A tyrosine sits at the heart of this site on a Planctomycetia hydrogenase maturation protease, sharing a helix with leucine, isoleucine and charged neighbors. Our binder is a nanobody that meets the site with both its CDR loops and its framework.

Target sequence: MRPTTETNQLGPSIEVQLSDVLEGHVCIVGIGNRHRCDDAAGPQVIDLRRSGTPGVWIDAGVAPENYLELIARAKPDTVLLVDAVDFGGSPGDCRITDINALETAAISTHAGSLRLLGEYLSIRNGVRPWVLAIQPQRIEMGEGLSEPVASTVGRIAVLLSDLLSNRG

Starting nanobody: QVQLQESGGGLVQAGGSLRLSCKASGITLSLYFMTWYRQAPGKERELVALINREGGSLTVDSVKGRFTISRDNVQNTVYLEMNNLKPEDTAVYYCNALDVETRREYWGQGTQVTVSS

In silico complex, binder last:
Amino acid sequence: MRPTTETNQLGPSIEVQLSDVLEGHVCIVGIGNRHRCDDAAGPQVIDLRRSGTPGVWIDAGVAPENYLELIARAKPDTVLLVDAVDFGGSPGDCRITDINALETAAISTHAGSLRLLGEYLSIRNGVRPWVLAIQPQRIEMGEGLSEPVASTVGRIAVLLSDLLSNRG
Amino acid sequence: QVQLQESGGGLVQAGGSLRLSCKASGITLSLYFMTWYRQAPGKERELVALINREGGSLTVDSVKGRFTISRDNVQNTVYLEMNNLKPEDTAVYYCNALDVETRREYWGQGTQVTVSS
């Protein structure tokens, strides 16, 4: 009788992925419309950060371009954009991707402007932003996150707060 | 020698329009990431609009729908079309050219825009 072989393929957890990309001085930017249900995910992560957590935390709302000079002058080593993105996952799924790998057809609430923002920061600061994409369930007009997105947002806020506070 | 020369500023009444130009010599602007900044008295310099080499552009929220950045690579010039001007748009406007490979930066000396109420 031969033993059964399983493919033991473990992808990195979101905690490991965040730990790998967050280096040095960190700028976290929440992007989204607070009045469109799960599109509030990015701004809500900013709201839920633990008081006193290091780094620059920006609620950019629907206009991240208004904060480009603030971000650039902070001279961050890492820029993490947090945004609701339909990448075809299940609601509440999240992943980290390079801003230039974000497909145009994977609909961000900011219709491609994130790429130009990333280009500016890359040239100006030598920093290519990462995107923490959170899969929405609903983005119609309305208040409040869906349950799966709210769960993910809460977990991300705790993870970011812990990772940034425990660094040397 | 590299020079960026802004022009087209001046005094205009609220609701009016101006077109700023940034003409370059000593560099080929088609190879550069171009940005307009402004600085009002007593305030920090702020980004207004940017345009990449391919013509992709952004404007900040306070001027969205009123200002348009464009480039004319034949004339080696970048423009800022400013419509429906407001007193809060009063500032010195600066053109900036940024080399995408070396990150070397060039600034113009600025052009004054004054919007009267």

Every structure and binding effect here is computed, not measured. Numbering runs sequentially along each chain rather than following an antibody scheme. Each design mutates the baseline, meaning the best nanobody so far.

## Design 1: G56S

Q: Binder Gly56, in CDR2, only grazes target Leu116. Does G56S hurt or help binding?

A: It is predicted to help, and joins the baseline. Serine also just grazes Leu116, so the contacts don't explain the gain.

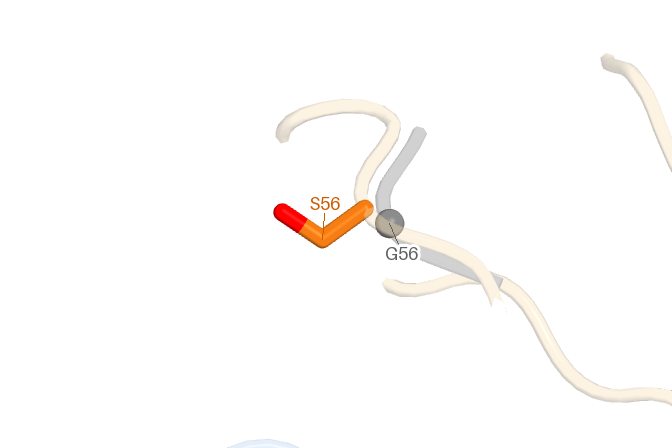
G56S, with no target residue near enough to draw; close-ups show old side chains in gray, new ones in orange and target residues in blue. In every panel, a dashed line is a polar contact in that particular model; a bond that most other predictions lack is treated as absent in the text.

## Design 2: L29S/T102E/E105Q

Q: Binder Leu29 (CDR1) and Thr102 (CDR3) make no lasting contact, while Glu105 (CDR3) forms a salt bridge with target Arg124. What does L29S/T102E/E105Q do to engagement?

A: Engagement is predicted to strengthen, and all three carry forward. Gln105 rests against Arg124 without the bridge, and binder Tyr32 now meets target Glu119 and Ile123, hydrogen-bonding to the glutamate. Recruiting that tyrosine may explain the gain, though no single mutation can claim it.

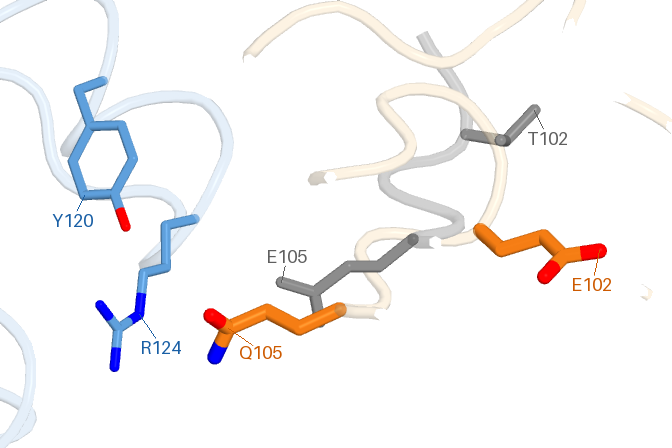
E105Q and T102E, with target Tyr120 and Arg124.

## Design 3: L98D

Q: Binder Leu98, in CDR3, nestles against target Tyr120, Ile123 and Arg124. Does L98D leave binding intact?

A: No, predicted binding falls sharply. Aspartate keeps Ile123 and gains a salt bridge to Arg124, but loses Tyr120. Putting a charge in this greasy spot probably costs more than the bridge repays.

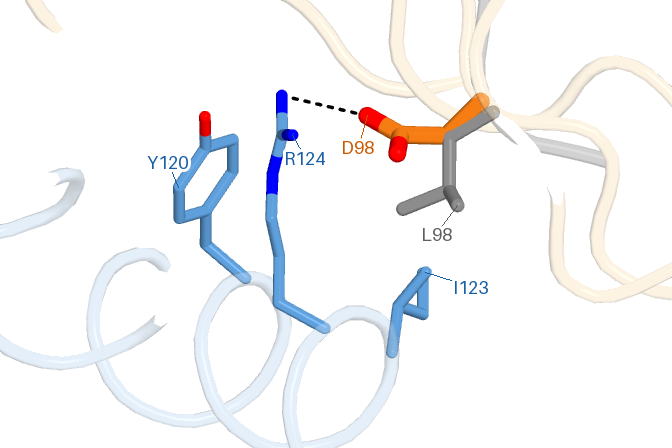
L98D, with target Tyr120, Ile123 and Arg124.

## Design 4: S56Y/Q105W

Q: In the current baseline, binder Ser56 lies against target Leu116, and binder Gln105 against target Arg124. Is S56Y/Q105W likely to hurt the interaction?

A: Yes, the prediction is far worse. No reliable binding arrangement emerges, so there are no contacts to read. Either large ring might crowd the interface.

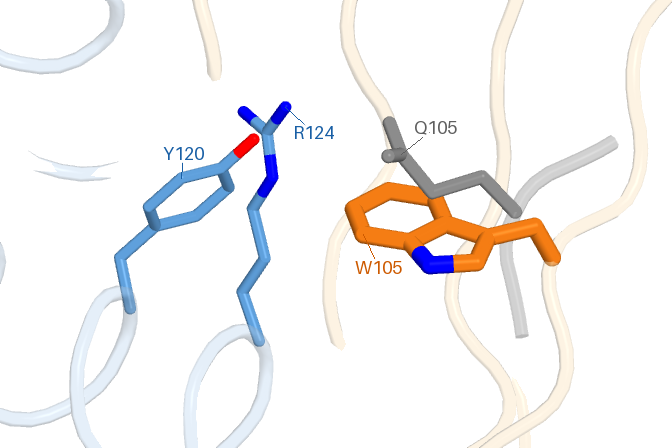
Q105W, with target Tyr120 and Arg124.

## Design 5: N52P/Q105K

Q: Binder Asn52, in CDR2, touches target Leu116 and hydrogen-bonds to Glu119; binder Gln105 meets target Arg124. Does N52P/Q105K hurt or help?

A: It is predicted to hurt badly, and the nanobody cannot be placed with confidence. Proline cannot donate asparagine's hydrogen bond, and lysine could repel Arg124, but both explanations are conjecture.

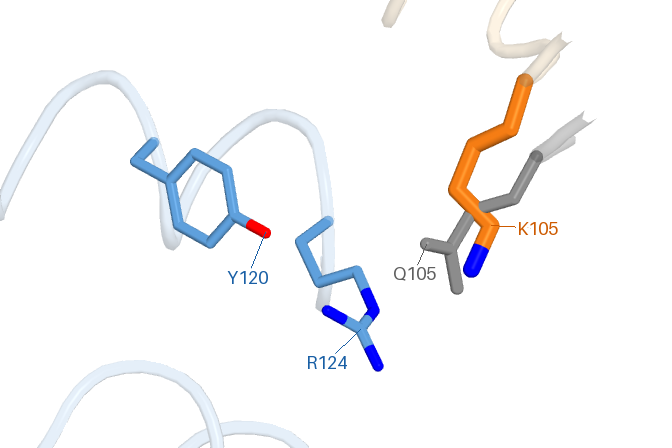
Q105K, with target Tyr120 and Arg124.

## Design 6: L58F

Q: Binder Leu58, in CDR2, leans on target Glu65 and Leu116. What does L58F mean for engagement?

A: Essentially no change is predicted, so the baseline keeps leucine. Phenylalanine holds both contacts and reaches target Leu68, while binder Leu50 and Ser56 lose some packing. The gains and losses may cancel.

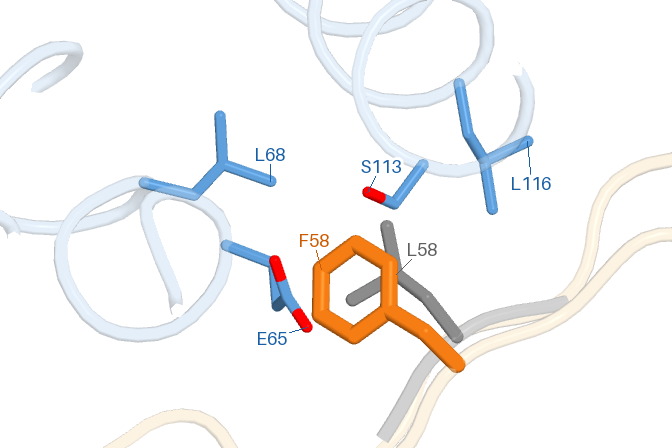
L58F, with target Glu65, Leu68, Ser113 and Leu116.

## Design 7: S57T/T59I/R103Y

Q: In the binder's CDR2, Ser57 brushes target Leu116 and Thr59 brushes target Glu65. Its CDR3 Arg103 skims target Ser122 through Gly126. Does S57T/T59I/R103Y leave binding intact?

A: No, modelled binding is severely impaired. Tyr103 settles against target Ile123, and the other two positions stay marginal. These contacts don't account for the drop.

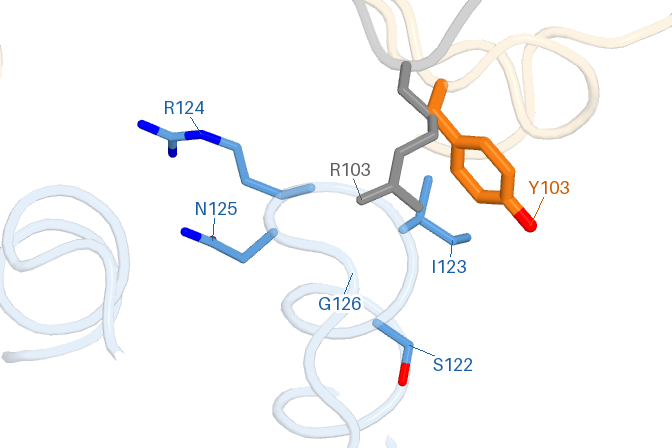
R103Y, with target Ser122 through Gly126.

## Design 8: Y32S/L50M

Q: Binder Tyr32 (CDR1) hydrogen-bonds to target Glu119 and touches Ile123; binder Leu50 (CDR2) contacts target Leu116 and Tyr120. Is Y32S/L50M likely to hurt?

A: Yes, a large loss is predicted. Met50 keeps leucine's partners and adds target Leu68, but Ser32 loses Glu119 and hardly reaches Ile123. The missing tyrosine is a plausible cause, though methionine may contribute.

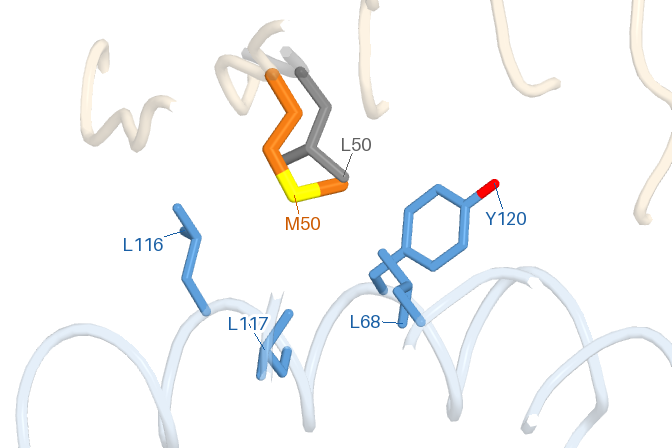
L50M, with target Leu68, Leu116, Leu117 and Tyr120.

## Design 9: F33G/S56L/L98F

Q: Binder Phe33, in CDR1, spans target Leu116, Glu119, Tyr120 and Ile123. Binder Ser56 meets target Leu116, and binder Leu98 meets target Tyr120, Ile123 and Arg124. Does F33G/S56L/L98F hurt or help?

A: It is expected to hurt greatly, and no trustworthy complex emerges. Removing a central ring while adding bulk elsewhere may spoil the fit.

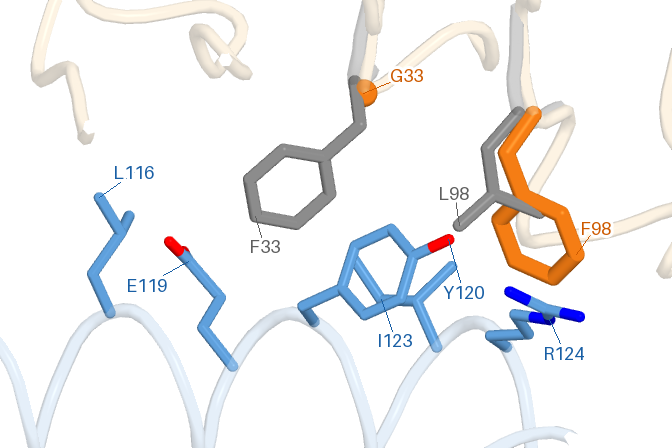
L98F and F33G, laid onto the earlier design's pose, with target Leu116, Glu119, Tyr120, Ile123 and Arg124.

## Design 10: S57T/V100K

Q: Binder Ser57 lightly touches target Leu116, and binder Val100, in CDR3, sits against target Ile123. How does S57T/V100K affect engagement?

A: Stronger engagement is predicted, and both enter the baseline. Thr57 stays peripheral, Lys100 keeps the Ile123 contact, and binder Asp61 gains a hydrogen bond to target Asn66. Lysine's hydrocarbon stem may stand in for valine, but which mutation helps is unresolved.

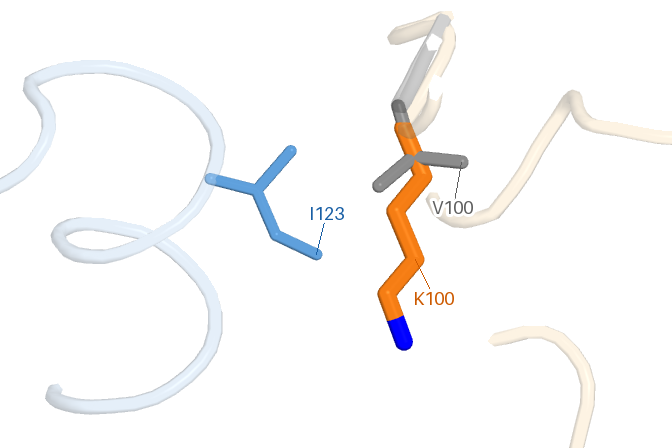
V100K, with target Ile123.

## Design 11: S29L/Q105E

Q: Binder Ser29 has no regular partner, while Gln105 rests on target Arg124. Does S29L/Q105E, restoring both starting residues, leave binding intact?

A: No, predicted binding drops steeply. The salt bridge to Arg124 returns, but binder Tyr32 lets go of target Glu119 and Ile123. This mirrors design 2, suggesting that Ser29, Gln105 or both help position the tyrosine, and that binder Glu102 does not suffice.

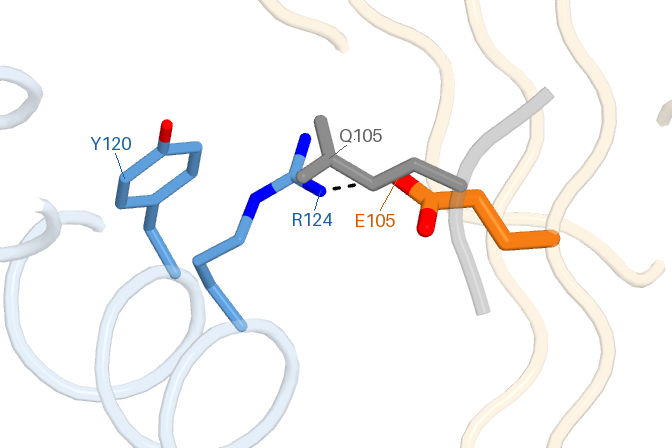
Q105E, with target Tyr120 and Arg124.

## Design 12: T59H/Q105W

Q: Binder Thr59 just reaches target Glu65, and binder Gln105 contacts target Arg124. Is T59H/Q105W likely to hurt?

A: Yes, the computed interaction is weaker. His59 still grazes Glu65 and Trp105 lies along Arg124, so the contacts offer no clear reason.

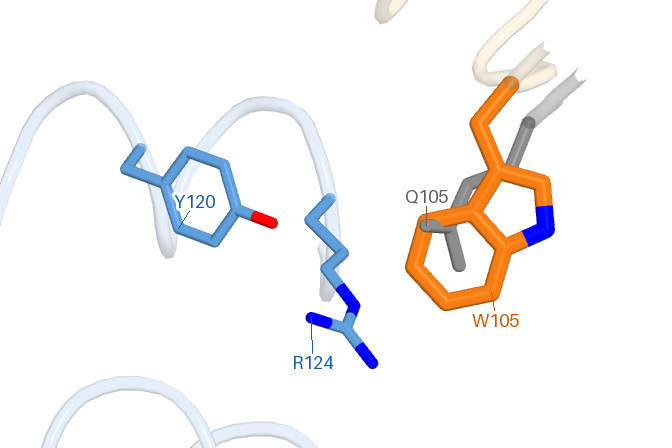
Q105W, with target Tyr120 and Arg124.

## Design 13: N52Y/T57M/L58H

Q: Binder Asn52, Leu58 and, faintly, Thr57 touch target Leu116. Asn52 also hydrogen-bonds to target Glu119, and Leu58 meets target Glu65. Does N52Y/T57M/L58H hurt or help?

A: It is predicted to hurt a great deal. Tyr52 keeps Leu116 but loses the hydrogen bond, Met57 has no stable contact, and His58 retains only Glu65. Binder Tyr37, Leu50 and Ser56 also lose contacts, suggesting that the disturbance spreads.

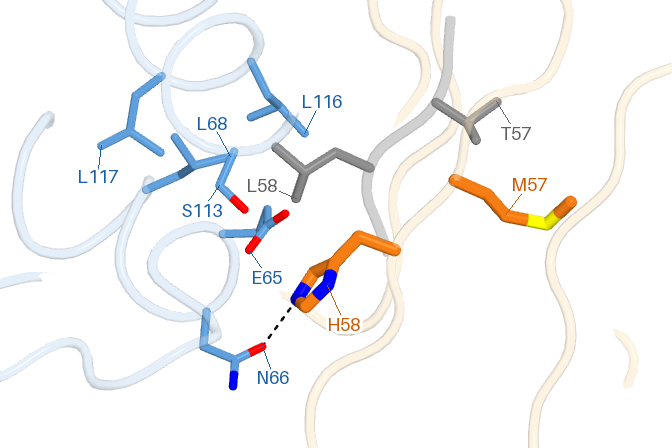
L58H and T57M, with target residues including Glu65, Ser113 and Leu116.

## Design 14: Y32I/L98I/D99G

Q: Binder Tyr32 engages target Glu119 and Ile123. In the binder's CDR3, Leu98 contacts target Tyr120, Ile123 and Arg124, while Asp99 skims Ile123. What does Y32I/L98I/D99G do to engagement?

A: Weaker engagement is predicted. Ile98 keeps leucine's partners, Ile32 retains only Ile123, and Gly99 makes no lasting contact. Binder Arg103 moves onto Ile123 as Lys100 leaves it. The lost Glu119 hydrogen bond or a floppier CDR3 could be responsible.

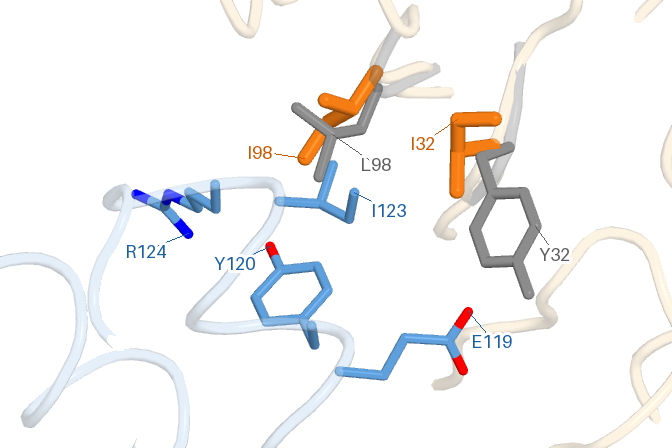
L98I and Y32I, with target Glu119, Tyr120, Ile123 and Arg124.

## Design 15: F33L

Q: Binder Phe33 lies across target Leu116, Glu119, Tyr120 and Ile123. Does F33L leave binding intact?

A: No, predicted binding is much poorer. Leucine reaches only Tyr120 and Ile123, and binder Tyr37 and Ser56 lose contacts too. Being hydrophobic seems insufficient here: covering the helix probably takes the ring's breadth.

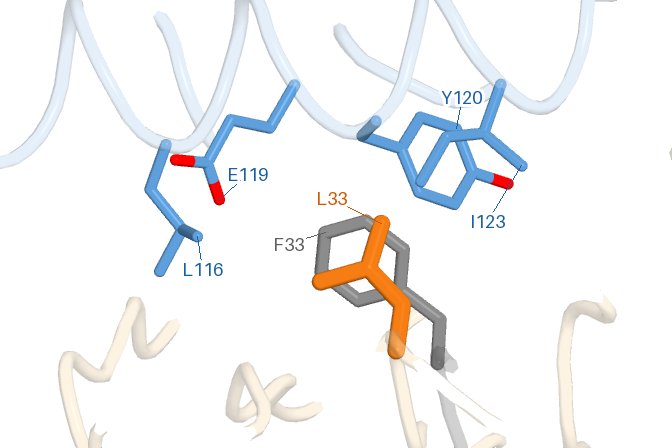
F33L, with target Leu116, Glu119, Tyr120 and Ile123.

## What this target wants

The best overall is design 10, carrying L29S/G56S/S57T/V100K/T102E/E105Q. It is predicted to bind far better than the start, with a confidently modelled interface.

Final nanobody: QVQLQESGGGLVQAGGSLRLSCKASGITSSLYFMTWYRQAPGKERELVALINREGSTLTVDSVKGRFTISRDNVQNTVYLEMNNLKPEDTAVYYCNALDKEERRQYWGQGTQVTVSS

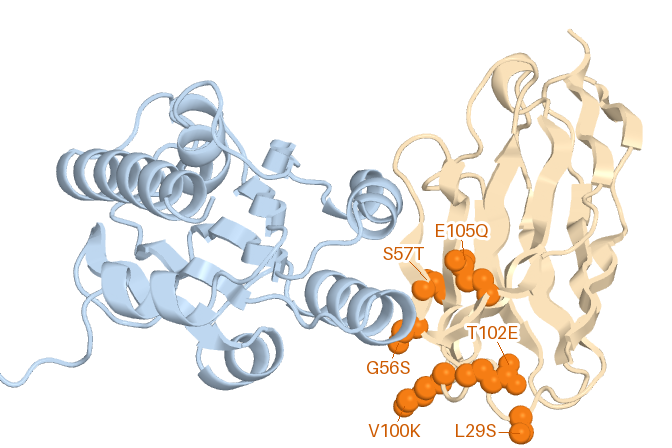
The whole final complex, with the target pale blue, the binder pale orange and side chains that differ from the start as orange spheres.

The predictions favor hydrophobic cover over target Leu116, Tyr120 and Ile123, supplied by the binder's aromatic Phe33 and aliphatic Leu50 and Leu98. Binder position 58 accepts leucine or phenylalanine.

Around that core, they favor hydrogen bonds from binder Tyr32 and Asn52 to target Glu119. In the binder, Ser29 with neutral Gln105 beats the starting pair, serine beats glycine at 56, and Thr57 with Lys100 helps as a pair. The framework contacts go untested: Tyr37 hydrogen-bonds to target Glu69 and Arg124, and Asp61 to target Asn66, while binder Glu44 and Lys64 form salt bridges with target Arg73 and Glu65, respectively.

The clearest things to avoid in the binder are shrinking Phe33 and putting aspartate at 98. Replacing Tyr32 or Asn52, or placing tryptophan or lysine at 105, also fares poorly, though each appears only alongside other mutations. Nor do the predictions reward chasing a salt bridge to target Arg124: both designs that gain one give up other contacts and come out far worse.